The binder covers an exposed strand edge on its target, a peptidase S24-like protein from Actinomycetes, along with the hydrophobic patch and loops beside it. It is a 63-residue minibinder whose third strand pairs with that edge while its first helix lies across the patch. All structures and outcomes here are computed predictions, untested by experiment.

Target sequence: MSSGDTSGTGRTAGVEALVTPWVVARVAGPSMTPTVRSGDRLLARRVAAGTAVRDGAVVLARFPARPGLLVVKRVRGAVPGGHWVEGDNPFVTDDSRAFGPAVVVGRVVGRLWPRPGRLPCRPA

Starting binder: DDDFKFSEETEKNFVKLAKNIDGIEAVFLEDGKLYVKLKDGEVRELEYIRVDLDGPIKFRKVR

Predicted complex (target, then binder):
Amino acid sequence: MSSGDTSGTGRTAGVEALVTPWVVARVAGPSMTPTVRSGDRLLARRVAAGTAVRDGAVVLARFPARPGLLVVKRVRGAVPGGHWVEGDNPFVTDDSRAFGPAVVVGRVVGRLWPRPGRLPCRPA
Amino acid sequence: DDDFKFSEETEKNFVKLAKNIDGIEAVFLEDGKLYVKLKDGEVRELEYIRVDLDGPIKFRKVR
Repeated sequence: MSSGDTSGTGRTAGVEALVTPWVVARVAGPSMTPTVRSGDRLLARRVAAGTAVRDGAVVLARFPARPGLLVVKRVRGAVPGGHWVEGDNPFVTDDSRAFGPAVVVGRVVGRLWPRPGRLPCRPA
Repeated sequence: DDDFKFSEETEKNFVKLAKNIDGIEAVFLEDGKLYVKLKDGEVRELEYIRVDLDGPIKFRKVR
């Protein structure tokens, strides 16, 4: 009987990065209101962990304390451990204020639906 | 409806955005699914993922 010597788990890689280089992200929460509303569909590009991202960019990110949660937030600045990110909605503070720096995994390049276009680089 | 199948409107919107995006050669819609042809020749279905999926958000209107 032959034995296969296969090893490798996607567990760590799946937590760190988006699976594909481009994704459509459906927004499920209100944290980016009014810039992005629940139900909006965003086009995002995968970026490597540790990639520096400019202040004001809208990103897909993960917090180390909540590794299964993928969020959409706005970058406020680079900090040790990643980026400080906050939602545009002043009533929702479940972001770096609660969880510390985030690891950016994607860069939102625009909204596909319902109102197509680029997102502002600052809240209006 | 549009939540489970991408529409031609969404495809057109994607094409418009893709004009300014490096790495995408083409975009097409087939049977409610969006695909991207990358410049390296790969064709990949775009993942449709949910983000910002939290527990209940307490939101109060104050007047």

Each candidate makes mutations in the best binder so far, called the incumbent, and is compared with it.

Q: Phe4, in a loop near the binder's N-terminus, has no lasting contact with the target. Is the Phe4Tyr variant predicted to be a stronger binder?

A: Yes, stronger, and it becomes the incumbent. Tyr4 makes no lasting contact either, so the contacts do not explain the gain.

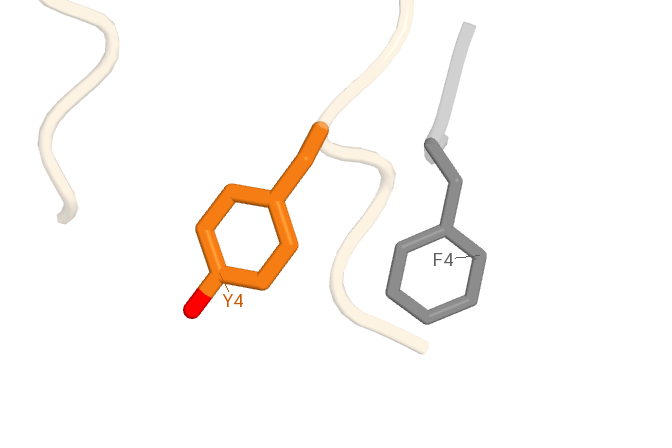
Phe4Tyr, with the old side chain gray and the new one orange; target residues, blue in other close-ups, are too distant to appear. In every panel, a dashed line is a polar contact in that particular model; a bond that most other predictions lack is treated as absent in the text.

Q: Leu38, in the binder's second strand, only grazes target Trp22. Is Leu38Phe a gain, a loss or neutral for predicted binding?

A: A loss, so the incumbent stays. The candidate cannot be placed reliably on the target, perhaps because the larger ring disturbs the binder's own packing.

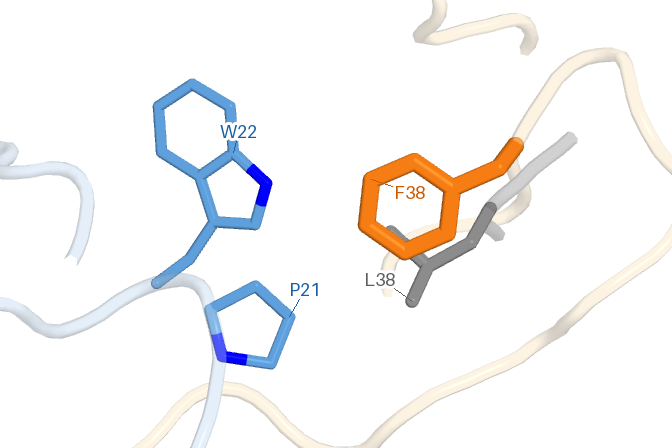
Leu38Phe, with target Pro21 and Trp22.

Q: In the binder's first helix, Phe14 rests on target Leu43 and Leu112, while Glu11 and Asn20 have no regular target partner. Is the target predicted to be bound less tightly after Glu11His + Phe14Leu + Asn20Phe?

A: No, more tightly, and all three are kept. Leu14 retains target Leu112, Phe20 reaches target Arg118, and binder Glu47 gains hydrogen bonds to target Thr20 and the Trp22 backbone. A broader interface may be the reason, but no single mutation can be credited.

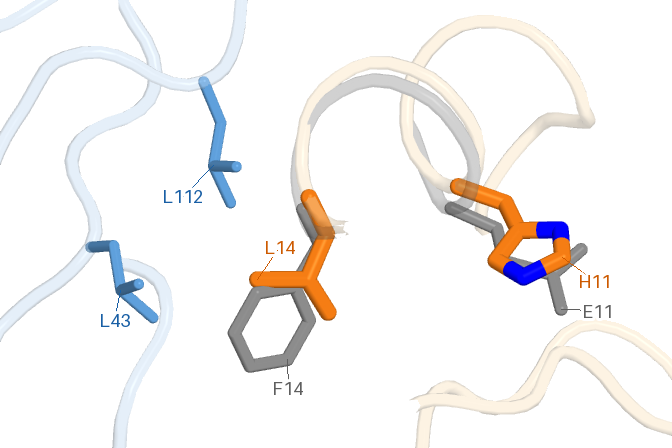
Phe14Leu and Glu11His, with target Leu43 and Leu112.

Q: Leu17, on the same helix, nestles among target Leu43, Gly110, Leu112 and Gly117. Is the Leu17Glu variant expected to bind more strongly?

A: No, far more weakly, and it is dropped. No dependable binding arrangement emerges, probably because burying a charge in this nonpolar patch is costly.

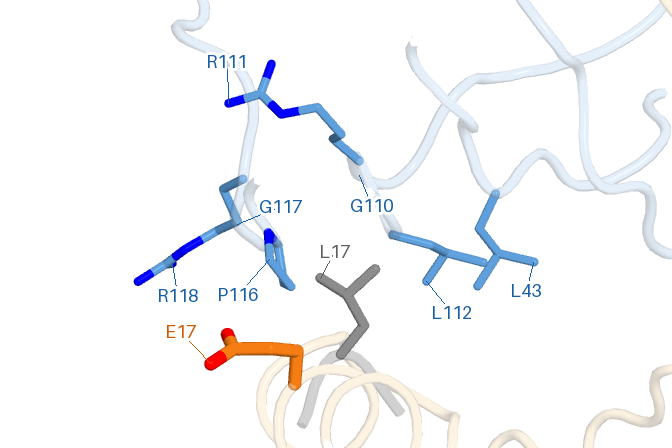
Leu17Glu, with target residues including Leu43, Gly110, Leu112 and Gly117.

Q: The binder's helical Thr10 and Phe20 touch target Leu112 and Arg118 respectively, and its third-strand Glu45 brushes target Trp22. Is Thr10Pro + Phe20Trp + Glu45Tyr a predicted gain, loss or neutral change?

A: A large loss, and the incumbent stands. Pro10 adds target Trp113, Trp20 adds target Gly117 and Tyr45 stays peripheral, so the contacts do not explain it. Proline may strain the helix, though its effect is not isolated.

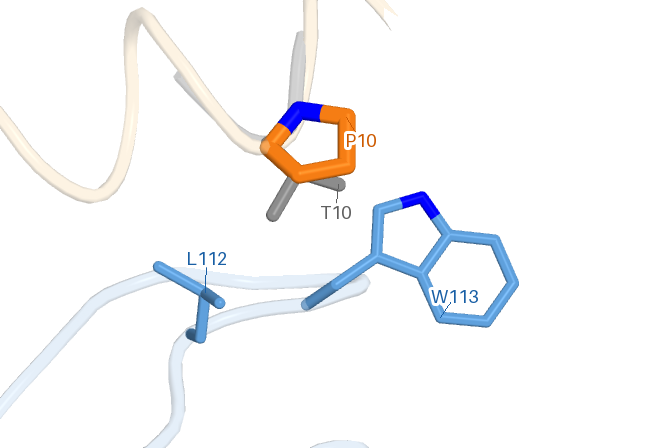
Thr10Pro, with target Leu112 and Trp113.

Q: Leu53, in the loop after the binder's third strand, leans on target Ala28. Is binding expected to loosen after Leu53Tyr?

A: No, it is about equally tight, and the incumbent stays. Tyr53 meets the same alanine, so the larger ring apparently adds little here.

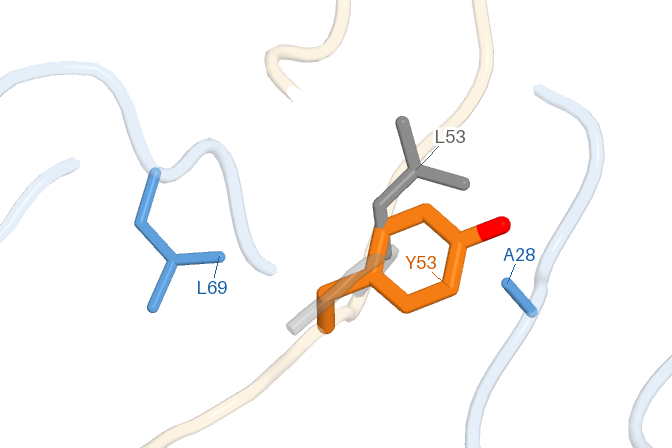
Leu53Tyr, with target Ala28 and Leu69.

Q: Thr10, in the binder's first helix, lies against target Leu112. Is the Thr10Glu variant predicted to be a stronger binder?

A: Yes, stronger, and it takes over as incumbent. Glu10 touches target Leu112 and Trp113 and forms a salt bridge with target Arg41. Glutamate likely suits this border of the patch because its nonpolar stem can pack while its charged tip reaches the arginine.

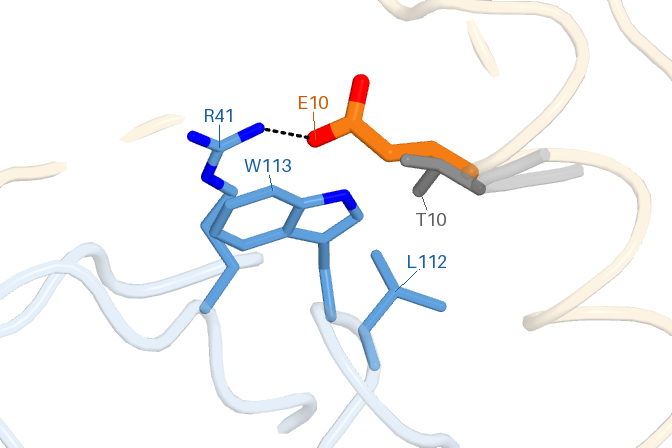
Thr10Glu, with target Arg41, Leu112 and Trp113.

Q: The binder's helical Leu17 now touches target Pro116 as well as Leu43, Gly110, Leu112 and Gly117. Is Leu17Ala a gain, a loss or neutral for modelled binding?

A: A large loss, and it is discarded. The binder has no reliable placement. Since both alanine and glutamate fare badly, the site seems to need hydrophobic bulk, beyond simply lacking charge.

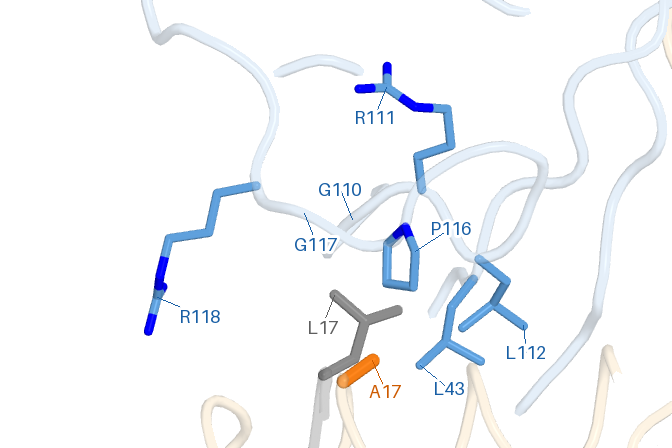
Leu17Ala, with target residues including Leu43, Leu112 and Pro116.

Q: Arg44, in the binder's third strand, rests against target Pro21. Is the target predicted to be held less tightly after Arg44Tyr?

A: No, about equally tightly, so the incumbent remains. Tyr44 covers the same proline, apparently an even trade, although binder Lys16 also picks up target Pro116.

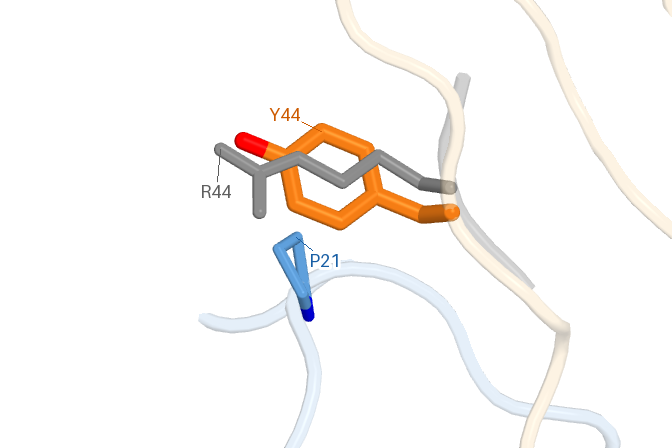
Arg44Tyr, with target Pro21.

Q: Leu46, further along that strand, sits against target Trp22 and Val24. Is the Leu46Tyr variant expected to be a stronger binder?

A: No, much weaker, and it is rejected. The modelled complex becomes uncertain. A longer ring with a polar tip probably cannot fit the nonpolar space that leucine fills.

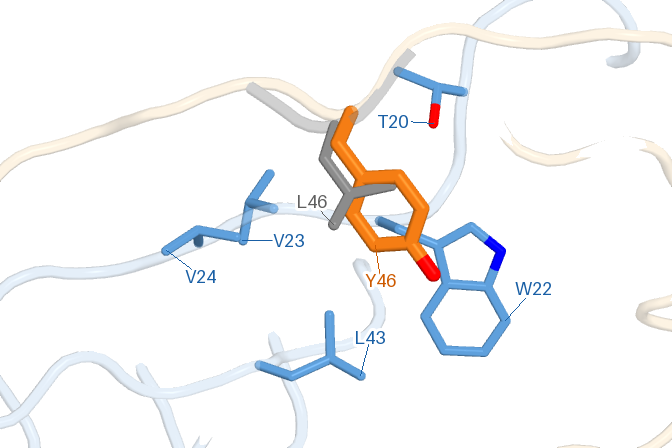
Leu46Tyr, with target residues including Trp22, Val24 and Leu43.

Q: The binder's loop residue Asp52 forms a salt bridge with target Lys73, hydrogen-bonds to target Ser31 and the Gly29 and Leu70 backbones, and touches target Val72. Is Asp52Val a predicted gain, loss or neutral change?

A: A loss, so aspartate stays. Val52 keeps the backbone bond to target Leu70 and touches neighbouring Leu69, but the other polar links vanish and the binder shifts. The carboxylate likely helps anchor this loop.

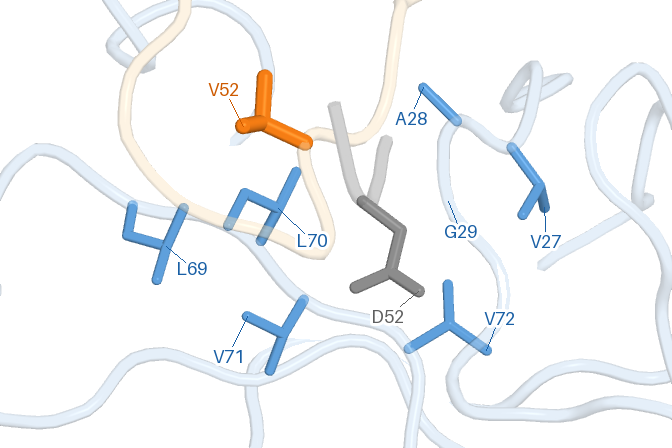
Asp52Val, with target residues including Gly29, Leu69, Leu70 and Val72.

Q: In the binder's strands, Val36 touches target Trp22, Arg44 touches target Pro21 and Arg50 skims target Arg26, while its loop residue Leu53 meets target Ala28. Is binding expected to loosen after Val36Ile + Arg44Tyr + Arg50Glu + Leu53Tyr?

A: No, it tightens, giving a new incumbent. Ile36 keeps target Trp22, Tyr44 spans target Pro21 and Trp22, Glu50 forms a salt bridge with target Arg26, and Tyr53 hydrogen-bonds to the target's Gly68 backbone. Each tyrosine is neutral alone, so replacing repulsion with attraction at position 50 is a plausible cause, though no candidate isolates it.

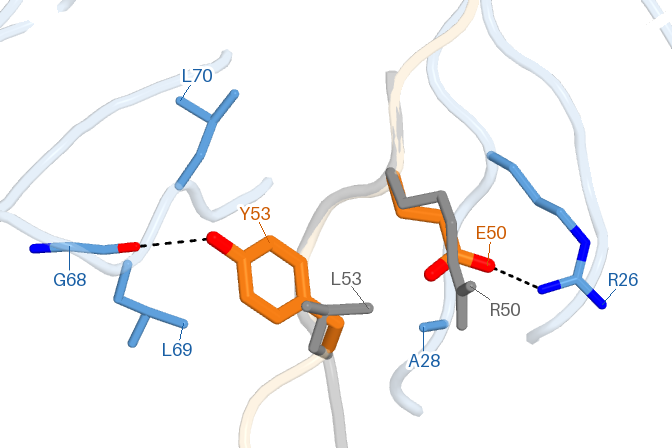
Leu53Tyr and Arg50Glu, with target residues including Arg26, Ala28 and Gly68.

Q: On the binder's helix, Glu10 pairs with target Arg41 and Leu14 touches target Leu43 and Leu112. On its third strand, Tyr48 covers target Val24, Arg26 and Arg41, and Val51 sits among target Ala25, Val27, Leu70 and Val72. Is Glu10Leu + Leu14Ile + Tyr48Leu + Val51Met predicted to bind more strongly?

A: No, far more weakly, and none is kept. The binder shifts: Leu10 lacks the salt bridge, Ile14 loses target Leu43, and Leu48 loses both arginines. Met51 reaches more residues but gives up a backbone bond to target Ala28. The added nonpolar contact seemingly cannot offset these combined losses.

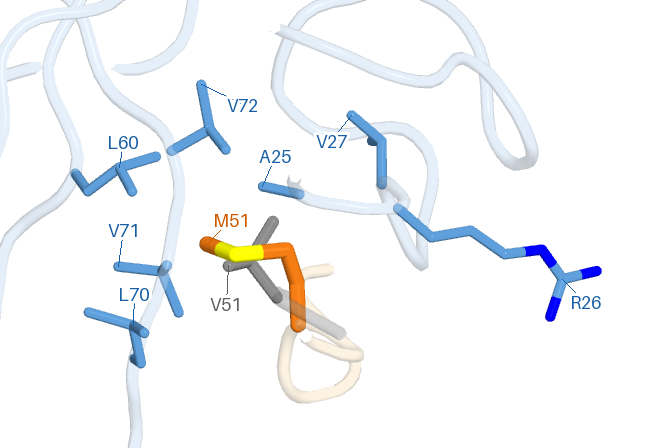
Val51Met, with target residues including Ala25, Val27, Leu60, Leu70 and Val72.

Q: The binder's helical Glu10 pairs with target Arg41. Along its third strand, Tyr44 covers target Pro21 and Trp22, Glu47 hydrogen-bonds to target Thr20 and the Trp22 and Val24 backbones, and Glu50 pairs with target Arg26. Is Glu10Thr + Tyr44Arg + Glu47Phe + Glu50Arg a gain, a loss or neutral for computed binding?

A: A large loss, leaving the incumbent in place. Both salt bridges disappear, Arg44 keeps only target Pro21, and Phe47 loses the bonds to target Thr20 and Trp22. Removing three acidic side chains near an arginine-bearing surface probably contributes, but the individual effects cannot be separated.

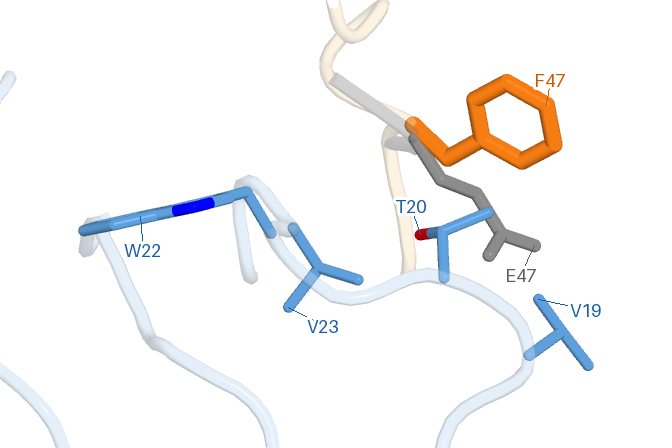
Glu47Phe, with target Val19, Thr20, Trp22 and Val23.

Q: Asn13, in the binder's first helix, hydrogen-bonds to the target's Leu112 backbone and lies against that residue and Pro116. Is the target predicted to be bound less tightly after Asn13Glu?

A: Yes, far less tightly, so asparagine stays. Glu13 touches target Trp113 and Pro116 without the hydrogen bond, and binder Glu10 and Leu17 lose contact with target Leu112. An amide can donate a hydrogen bond where a carboxylate cannot, which may be what seats the helix.

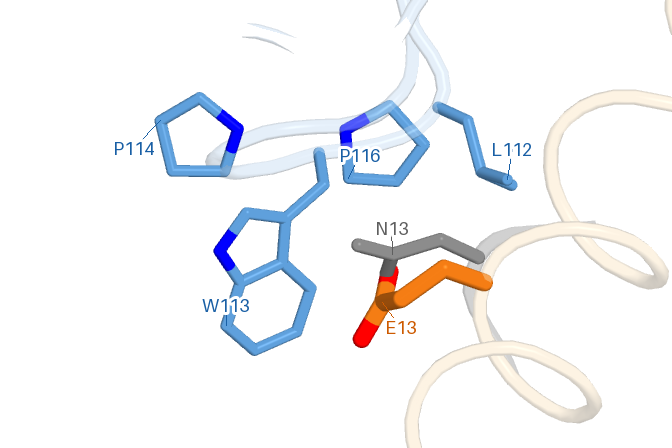
Asn13Glu, with target Leu112, Trp113, Pro114 and Pro116.

Q: Asp22, in a binder loop, has no persistent target contact. Is the Asp22Pro variant expected to be a stronger binder?

A: No, it binds about as well, and the incumbent is retained. Pro22 also stays clear of the target, which probably explains the indifference.

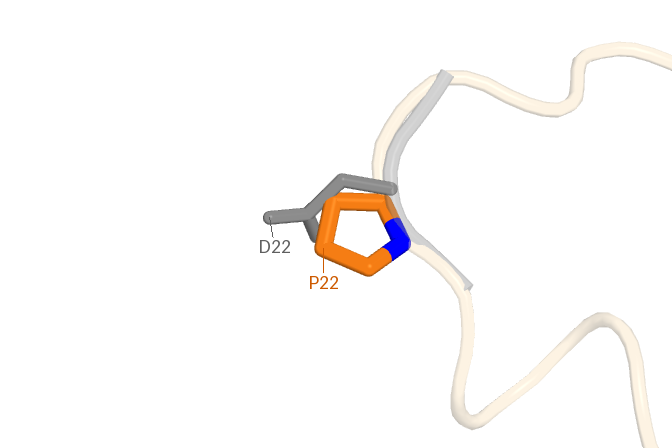
Asp22Pro, with no target residue near enough to be drawn.

The best design overall carries Phe4Tyr + Thr10Glu + Glu11His + Phe14Leu + Asn20Phe + Val36Ile + Arg44Tyr + Arg50Glu + Leu53Tyr. It is predicted to bind far better than the starting binder, with a confidently modelled interface.

Final binder: DDDYKFSEEEHKNLVKLAKFIDGIEAVFLEDGKLYIKLKDGEVYELEYIEVDYDGPIKFRKVR

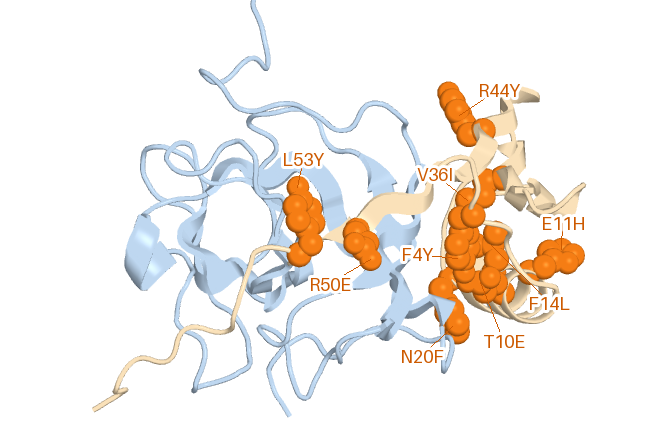
The final complex, with the target pale blue, the binder pale orange and side chains that differ from the start as orange spheres.

The predictions favor a binder whose residues 47, 49 and 51 pair backbone to backbone with the target from Trp22 to Ala28. Beside that pairing, they favor leucine at binder position 46, against target Trp22 and Val24, and at position 17, against target Leu43 and Leu112. Polar anchors surround this core: binder Asn13 for the target's Leu112 backbone, Asp52 for target Ser31 and Lys73, Glu10 for target Arg41 and, less certainly, Glu50 for target Arg26.

They disfavor shrinking or charging binder Leu17, putting aromatic rings at positions 38 or 46, and replacing the anchors with side chains that cannot make the same bonds. Binder Glu47, Tyr48 and Val51 seem worth keeping, although they are changed only in combination. Touching more of this target does not by itself improve predicted binding; matching its shape, charges and hydrogen bonds appears to matter more.